Side-chain swaps in an antibody Fv designed against a FeoA-like protein

The target was the ferrous iron transporter FeoA-like domain-containing protein from the Terrabacteria group.

Target sequence (residues cited without a prefix): MDMTLQDIKPGQVCVITEIRCDNLRKRIIDMGLTTGTTVAVKKLAPLGDPMEIIVRGYLLTLRKTEARHIEVVRKEAGA

Starting Fv (heavy chain H: and light chain L:, each numbered sequentially): VH: QVQLVQSGAEVKKPGASVKVSCKASGYNFAYFGMHWVRQAPGQGLEWMGYIITLFDLIKYNEKFRGKATMTSDTSASTAYMELSSLRSDDTAVYYCARSGVFFNEFDYWGQGTTVTVSS VL: DIVMTQSPSTLSASVGDRVTITCKASQDIEDYLAWYQQKPGKAPKLLISDASTLQSGVPSRFSGSGSGTEFTLTISSLQPDDFATYFCQQAYETPPTFGQGTKLEIK

Predicted complex (target, then binder):
């Protein structure tokens, strides 16, 4: 139902709202991906995994299995 | 080509401090985290912490909190680690290492800096 | 902290042998495991990520397998360049932790 970072396409921007897993939560937080953080998706590898994101100017590569646990809301252009 | 070049070997007395440098080239330094790993003589590897300057993210292994201080100079593409209140069991080779494609995997390593603490 | 336990600590083998090194994690780390090779006086070199993904430039005689808590590194036909110390490392969470190492020696 809720949108995850896995669903965000290259060139789109979103804000993290929740991390939905227990087993990878600490790892995701260790990477600096916390609630309220703005994330831009830069590109996807040919198979959609991993994905390249920009967070606070920092370049980070995520696995699909990490991204699917990170709930987001898309930032709309012009709003 | 990615390269990490560390400062030279150091010999110190107990109670002194030392600052090890790690100069990066061949990639955008600000976009990747820098980790520090130590290896005592004849021993395994111990992770000490990381720093990601543009994200203002620093995390230490709890074992080294208060012992190690990590900083960086983005304009010089250089990471630093300072060890304080040196003891003989701080004698080790200290490596800087870059995070690889996935976080907490180290795809490029510096050559190591030997720190020897002896009376 | 997640404890990584390697076995054996020392392995004697001849060129051409098939060797296997095992690594056990104290908890489920999924496939967040890396293998490193270290030669005397040199920094470690990343061989395998994600338990089984060979890094660029690593000979195909190296392979990794496992998930959860038990992992193996296999060298299918040992070459002179392969005599080194090998470390496993969990990348699941901080602090990332290493096994004690396995020294692979020429018999």
């Amino acid at each position: 139902m809720d949108m995850t970072l896995q669903d965000i396409k290259p060139g789109q921007v979103c804000v993290i709202t929740e991390i939905r897993c227990d087993n990878l939560r600490k790892r995701i937080i260790d990477m600096g991906l916390t609630t309220g953080t703005t994330v831009a998706v830069k590109k996807l590898a040919p198979l959609g995994d991993p994905m390249e994101i920009i967070v606070r100017g920092y370049l980070l590569t995520l696995r699909k299995t990490e991204a699917r646990h990170i709930e987001v809301v898309r930032k709309e252009a012009g709003a | 080509q990615v390269q990490l070049v560390q400062s030279g070997a150091e010999v110190k007395k107990p109670g002194a401090s030392v600052k090890v440098s790690c100069k990066a080239s061949g990639y955008n330094f600000a976009y990747f985290g820098m980790h520090w790993v130590r290896q005592a003589p004849g021993q395994g590897l111990e992770w000490m912490g990381y720093i990601i300057t543009l994200f203002d993210l620093i995390k230490y292994n709890e074992k080294f909190r208060g012992k190690a201080t990590m900083t960086s100079d983005t304009s010089a593409s250089t990471a630093y680690m300072e060890l304080s209140s040196l003891r003989s069991d701080d004698t080790a080779v200290y490596y800087c290492a870059r995070s690889g494609v996935f976080f907490n995997e180290f795809d490029y390593w510096g050559q190591g800096t030997t720190v020897t603490v002896s009376s | 902290d997640i404890v990584m336990t390697q076995s054996p600590s020392t392995l004697s083998a001849s060129v051409g042998d098939r060797v296997t090194i095992t690594c056990k994690a104290s908890q489920d780390i999924e496939d967040y495991l890396a293998w490193y090779q270290q030669k005397p006086g040199k920094a470690p070199k990343l061989l395998i990520s994600d338990a089984s993904t060979l890094q660029s430039g690593v000979p195909s005689r190296f392979s990794g397998s496992g998930s959860g808590t038990e992992f193996t590194l296999t060298i299918s036909s040992l070459q002179p360049d392969d005599f080194a110390t090998y470390f496993c490392q969990q990348a699941y969470e901080t602090p990332p932790t290493f096994g004690q190492g396995t020294k692979l020696e020429i018999k």

All structures and effects on binding described here came from computational prediction, and none was measured in a laboratory.

Trial 1. L:E30L/L:A91D was predicted to bind more weakly than the starting design, which remained the parent, meaning the best design so far. L:E30 in CDR-L1 had hydrogen-bonded to target N23, and the backbone of L:A91 in CDR-L3 to target R27. The variant could not be placed reliably. Losing a polar partner for N23 or crowding a carboxylate into the interface could each have been responsible.

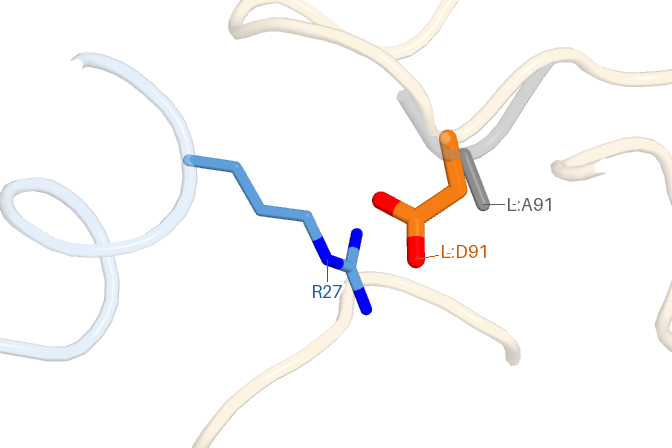
L:A91D overlaid on the parent's pose near target R27, with the old side chain gray, the new one orange and target residues blue. The close-ups each come from a single predicted structure, whose polar contacts are dashed; the text goes by what most predictions agree on, which may be fewer bonds.

Trial 2. Predicted affinity was lower with H:G33Q/H:F102L, and the parent was kept. H:G33 in CDR-H1 had only grazed target Y58, while the ring of H:F102 in CDR-H3 had rested against target R63. No dependable pose emerged. Glutamine may have needed more room than the glycine site offered, but the effects of the two swaps could not be separated.

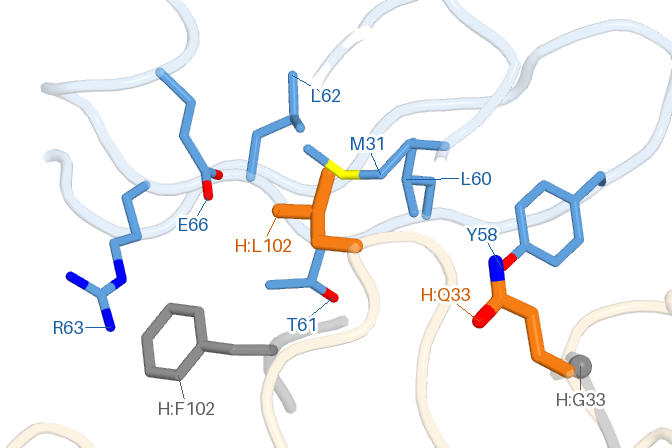
H:G33Q/H:F102L overlaid on the parent's pose, with target residues including Y58, L60, T61 and R63.

Trial 3. H:F102M/L:Y32Q was predicted to impair binding severely and was discarded. Both original rings had lain against target R63. L:Y32 in CDR-L1 had also contacted target L24 and R27 and hydrogen-bonded to E66. The new contacts were uncertain, but glutamine, although able to form hydrogen bonds, probably could not replace the broad aromatic face of tyrosine.

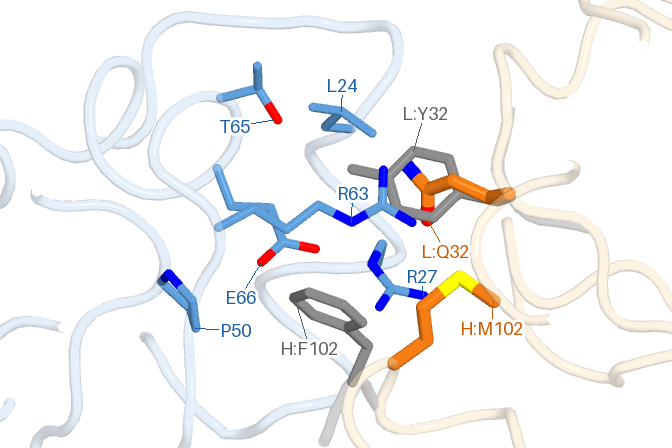
H:F102M/L:Y32Q superimposed on the parent's pose, with target residues including L24, R27, R63 and E66.

Trial 4. H:Y31M/L:Y92M was predicted to bind more tightly and became the parent. H:Y31 in CDR-H1 had leaned on target L59; H:M31 kept that contact, reached I54 and formed a backbone-to-backbone hydrogen bond with L59. In CDR-L3, L:Y92 had touched target L24 and bonded to the N23 backbone, whereas L:M92 bonded through its own backbone to R27. Elsewhere, H:L57 gained contact with target Y58, and H:F103 with target L60. Flexible, nonpolar methionine may have let the loops settle closer to the target's strands, though neither swap could be credited alone.

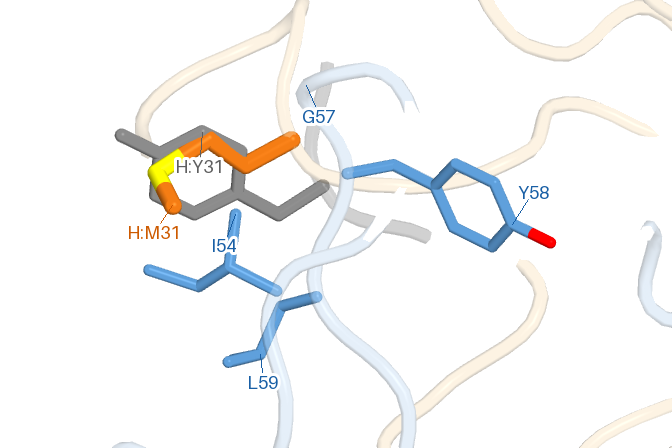
H:Y31M beside target I54, G57, Y58 and L59.

Trial 5. With H:A30K/H:F103L, predicted affinity was much lower, so the parent stood. H:A30 in CDR-H1 had made only glancing contact with target G57 and Y58, but H:F103 in CDR-H3 had nestled against target D30, M31 and L60. The variant had no trustworthy pose. The smaller leucine may have failed to span this patch between helix and strand.

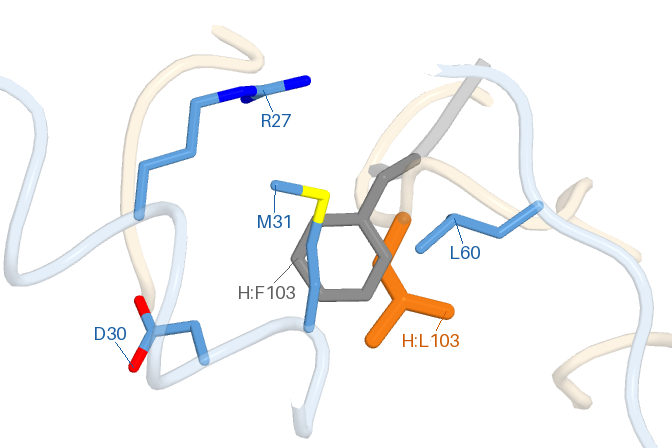
H:F103L overlaid on the parent's pose near target R27, D30, M31 and L60.

Trial 6. H:A30E/H:F103L was predicted to bind far more weakly and was dropped. The same contacts were at stake, those of H:A30 with target G57 and Y58 and of H:F103 with D30, M31 and L60, and the pose was again unresolved. Similar losses with opposite charges at H:30 pointed to the shared H:F103L swap, although H:30 might also have disfavored any long side chain.

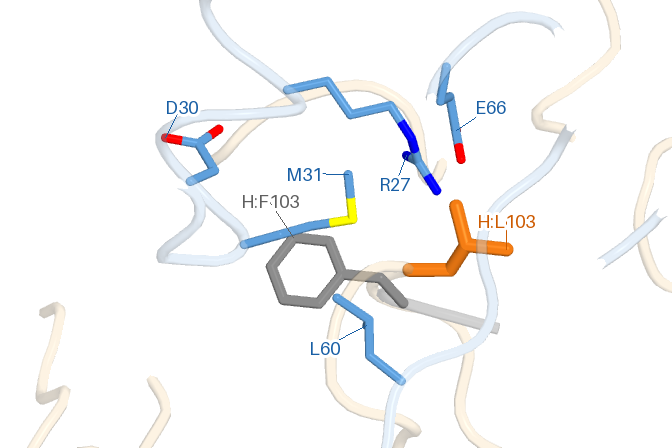
H:F103L superimposed on the parent's pose near target R27, D30, M31, L60 and E66.

Trial 7. H:L57Y/L:M92E was predicted to impair binding greatly, leaving the parent unchanged. H:L57 in CDR-H2 had sat against target Y58, and the L:M92 backbone had bonded to target R27. The variant's contacts could not be assigned. Tyrosine may have been too bulky beside Y58, or glutamate may have unsettled CDR-L3 by adding charge next to L:E93.

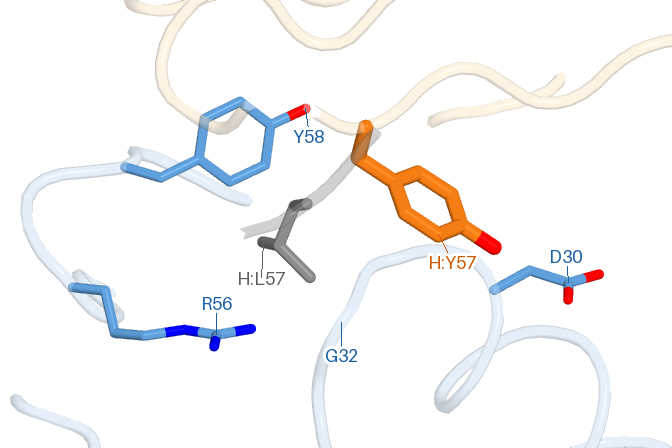
H:L57Y with target D30, G32, R56 and Y58.

Trial 8. Predicted affinity was higher with the single swap H:L54D, which was carried forward. Neither leucine nor aspartate at this CDR-H2 position made a persistent contact with the target, so the contacts did not explain the gain. An indirect benefit from making the loop more polar was one possibility.

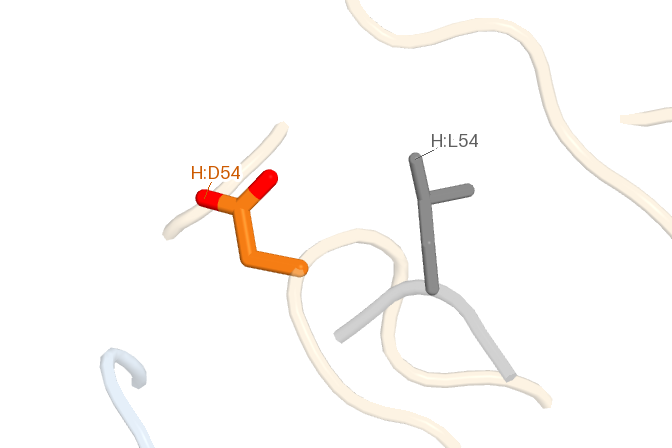
H:L54D, with no target residue near enough to be drawn.

Trial 9. H:F55T left predicted affinity essentially unchanged, and the parent was retained. H:F55 in CDR-H2 had lain against the target loop residues R56 and G57, whereas the smaller threonine made no lasting contact. The ring's packing there therefore appeared to contribute little.

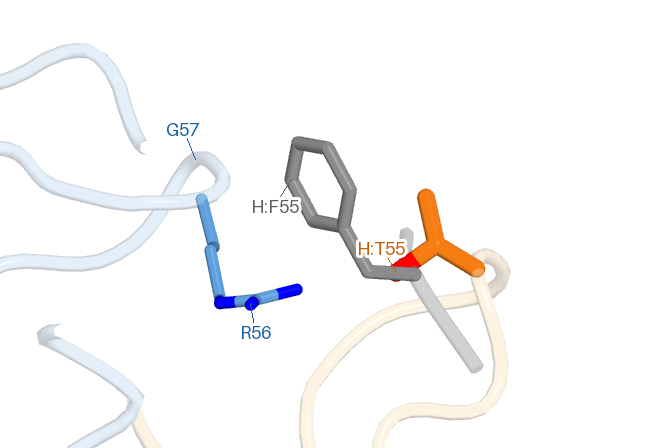
H:F55T beside target R56 and G57.

Trial 10. L:Y32E/L:T94P was predicted to bind much more weakly and was set aside. L:Y32 had contacted target L24, R27 and R63 and hydrogen-bonded to E66. L:T94 in CDR-L3 had bonded to target K26 and D30 through both backbone and side chain. No reliable pose was obtained. Glutamate would have put negative charge near E66, and proline lacks both a hydroxyl and an amide hydrogen, so either swap could have been costly.

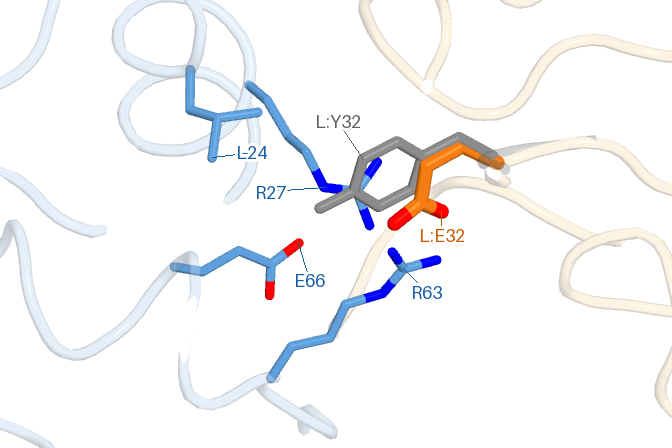
L:Y32E overlaid on the parent's pose near target L24, R27, R63 and E66.

Trial 11. For H:F55L/L:T94P, predicted affinity was far lower, and neither swap was kept. H:L55 touched target R56 and Y58 where phenylalanine had touched R56 and G57. L:P94 still rested on target K26 and D30 but made none of threonine's hydrogen bonds. H:F103 also lost target L60, and L:M92 its backbone bond to R27. Because the H:F55 ring had been dispensable in trial 9, proline was the likelier cause.

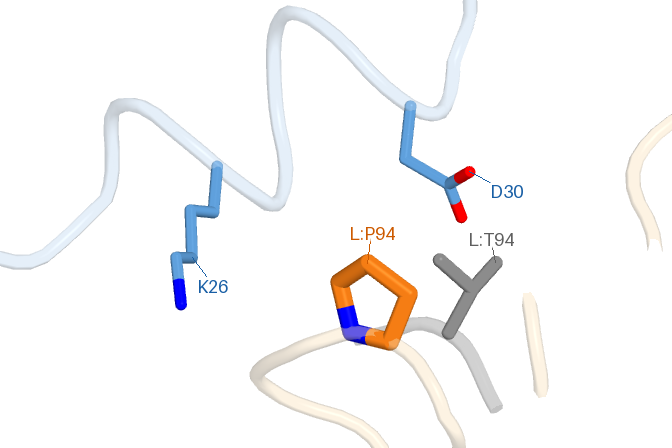
L:T94P beside target K26 and D30.

Trial 12. H:Y50F/L:T94E was predicted to impair binding sharply and was rejected. Removing the hydroxyl of H:Y50 in CDR-H2 eliminated its hydrogen bond to the target D30 backbone, and phenylalanine found no stable contact. L:E94 kept the backbone bonds to target K26 and D30 but lost the side-chain ones and brought its carboxylate close to that of D30. The pose shifted, plausibly because both swaps disturbed recognition of the same aspartate.

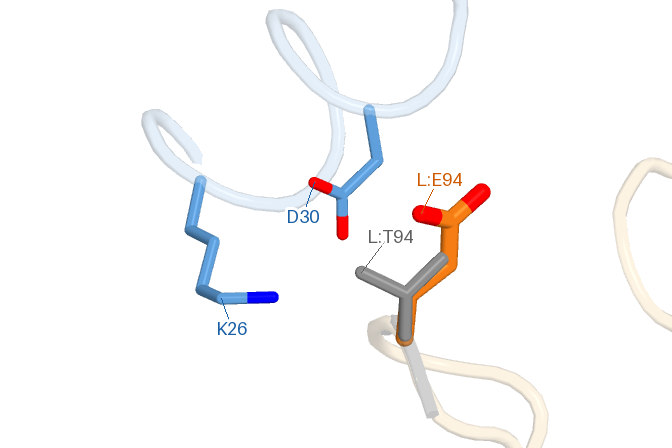
L:T94E beside target K26 and D30.

Trial 13. H:F32E/L:Y32R was predicted to bind far more weakly than the parent, which stayed in place. H:F32 in CDR-H1 had covered target L59, and L:Y32 had fitted among target L24, R27, R63 and E66. The variant's placement was uncertain. Glutamate was presumably a poor partner for a nonpolar leucine, while arginine risked repulsion from R27 and R63 despite the nearby E66.

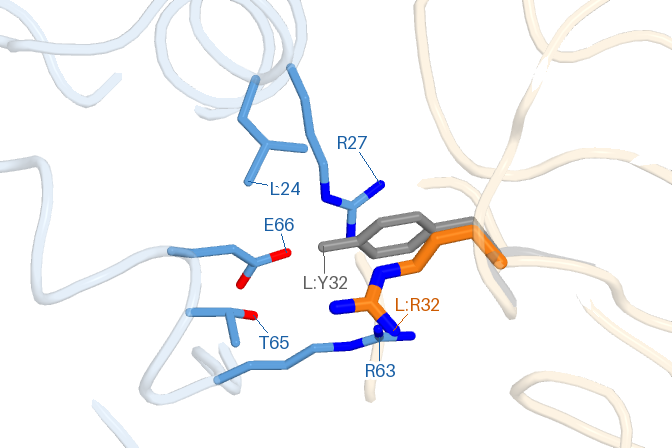
L:Y32R superimposed on the parent's pose near target L24, R27, R63, T65 and E66.

Trial 14. Predicted affinity was lower for L:D50W/L:E93Y, which was not adopted. In CDR-L2, the salt bridge from L:D50 to target R63 gave way to tryptophan packing against target P50 and R63. In CDR-L3, L:E93 had touched target K26, whereas tyrosine bonded to the N23 backbone. H:F103 lost target L60, and L:T94 lost its side-chain bond to K26 and backbone bond to D30. The new contacts apparently did not repay these losses.

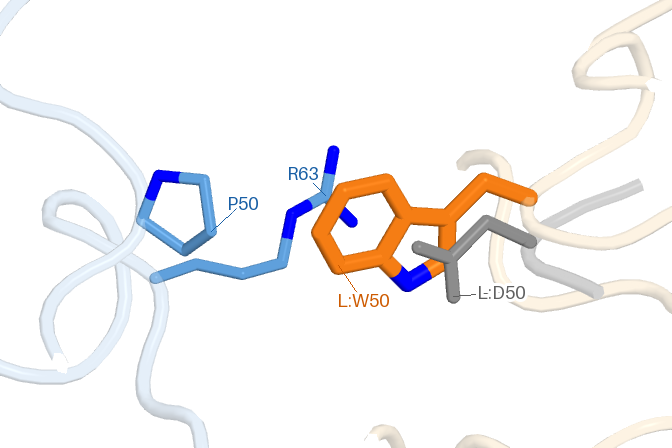
L:D50W beside target P50 and R63.

Trial 15. H:F55T/H:F102Q was predicted to improve binding and became the parent. H:T55 kept contact with target R56 but gave up G57. H:F102 had by then been lying against target T61, which glutamine only brushed. Since H:F55T alone had been neutral in the same parent, the gain probably came from H:F102Q or from the combination. The reduced contacts did not account for it.

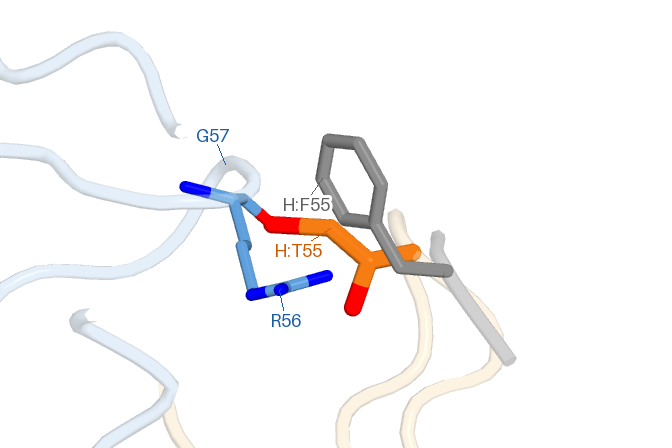
H:F55T with target R56 and G57.

Trial 17 follows the same parent as trial 16.

Trial 16. With H:F103T/L:T94D, the Fv was predicted to bind much more weakly, and the parent was kept. H:F103 had lain against target D30, M31 and L60, and L:T94 had hydrogen-bonded to K26 and D30. The variant could not be positioned with confidence. Threonine was probably too small to replace the ring, and aspartate may have repelled D30, but neither effect was isolated.

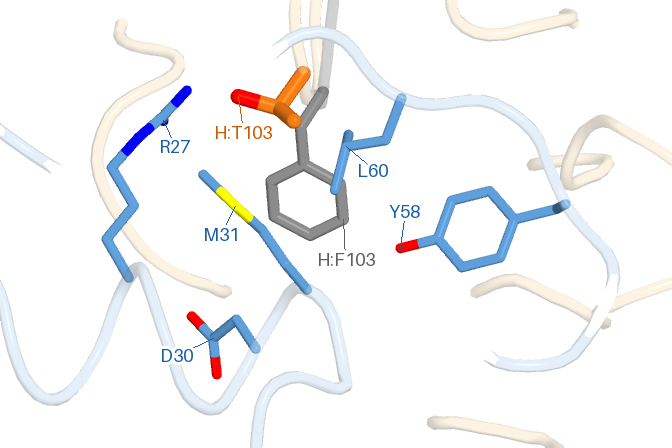
H:F103T overlaid on the parent's pose near target R27, D30, M31, Y58 and L60.

Trial 17. L:E30Q was predicted to impair binding and was discarded. Glutamate had hydrogen-bonded to target N23, whereas glutamine merely skimmed N23 and L24, and H:V101 in CDR-H3 lost its contact with target L59. As the two side chains are similar in size, the negative charge seemed to matter, consistent with trial 1.

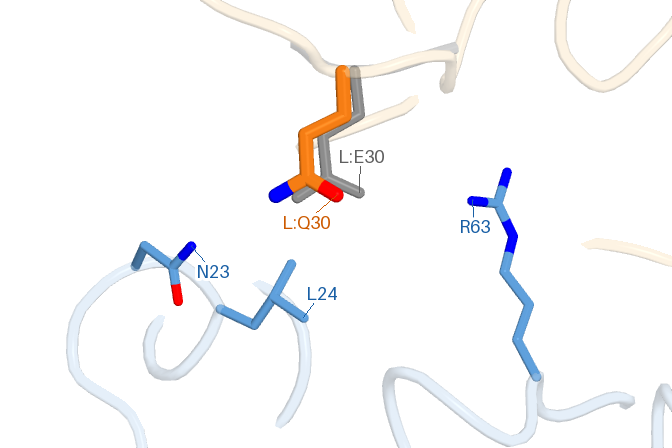
L:E30Q with target N23, L24 and R63.

The best design was that of trial 15, carrying H:Y31M/H:L54D/H:F55T/H:F102Q/L:Y92M. It was predicted to bind far more tightly than the starting Fv, with moderate confidence in the modelled interface.

Final Fv: VH: QVQLVQSGAEVKKPGASVKVSCKASGYNFAMFGMHWVRQAPGQGLEWMGYIITDTDLIKYNEKFRGKATMTSDTSASTAYMELSSLRSDDTAVYYCARSGVQFNEFDYWGQGTTVTVSS VL: DIVMTQSPSTLSASVGDRVTITCKASQDIEDYLAWYQQKPGKAPKLLISDASTLQSGVPSRFSGSGSGTEFTLTISSLQPDDFATYFCQQAMETPPTFGQGTKLEIK

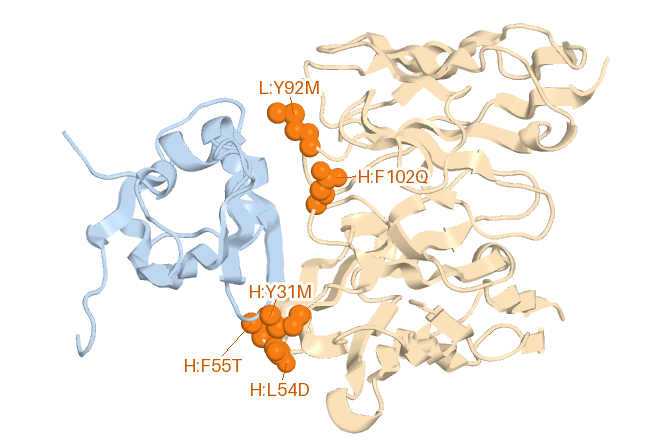
The whole final complex, with the target pale blue, the binder pale orange and side chains that differ from the start as orange spheres.

Along the target's strands, the predictions favored nonpolar side chains supported by backbone hydrogen bonds: H:M31 and H:F32 against L59, H:I52 against Y58, and H:V101 along L59 to T61. They also favored aromatic rings at H:F103, spanning target D30, M31 and L60, and at L:Y32, among L24, R27, R63 and E66. The polar contacts called for hydroxyls at L:T94 and H:Y50 and a positive charge at H:K59 around target D30, acids at L:D31 and L:D50 for R63, and glutamate at L:30 for N23. Polar residues suited the lightly engaged positions H:54, H:55 and H:102.

The predictions argued against shrinking H:F103, replacing L:Y32 with a nonaromatic polar or charged residue, putting proline or an acid at L:94, and removing the charge at L:30 or L:50. Apart from L:E30Q, these cautions rested on paired swaps and were firmest where losses recurred with different partners.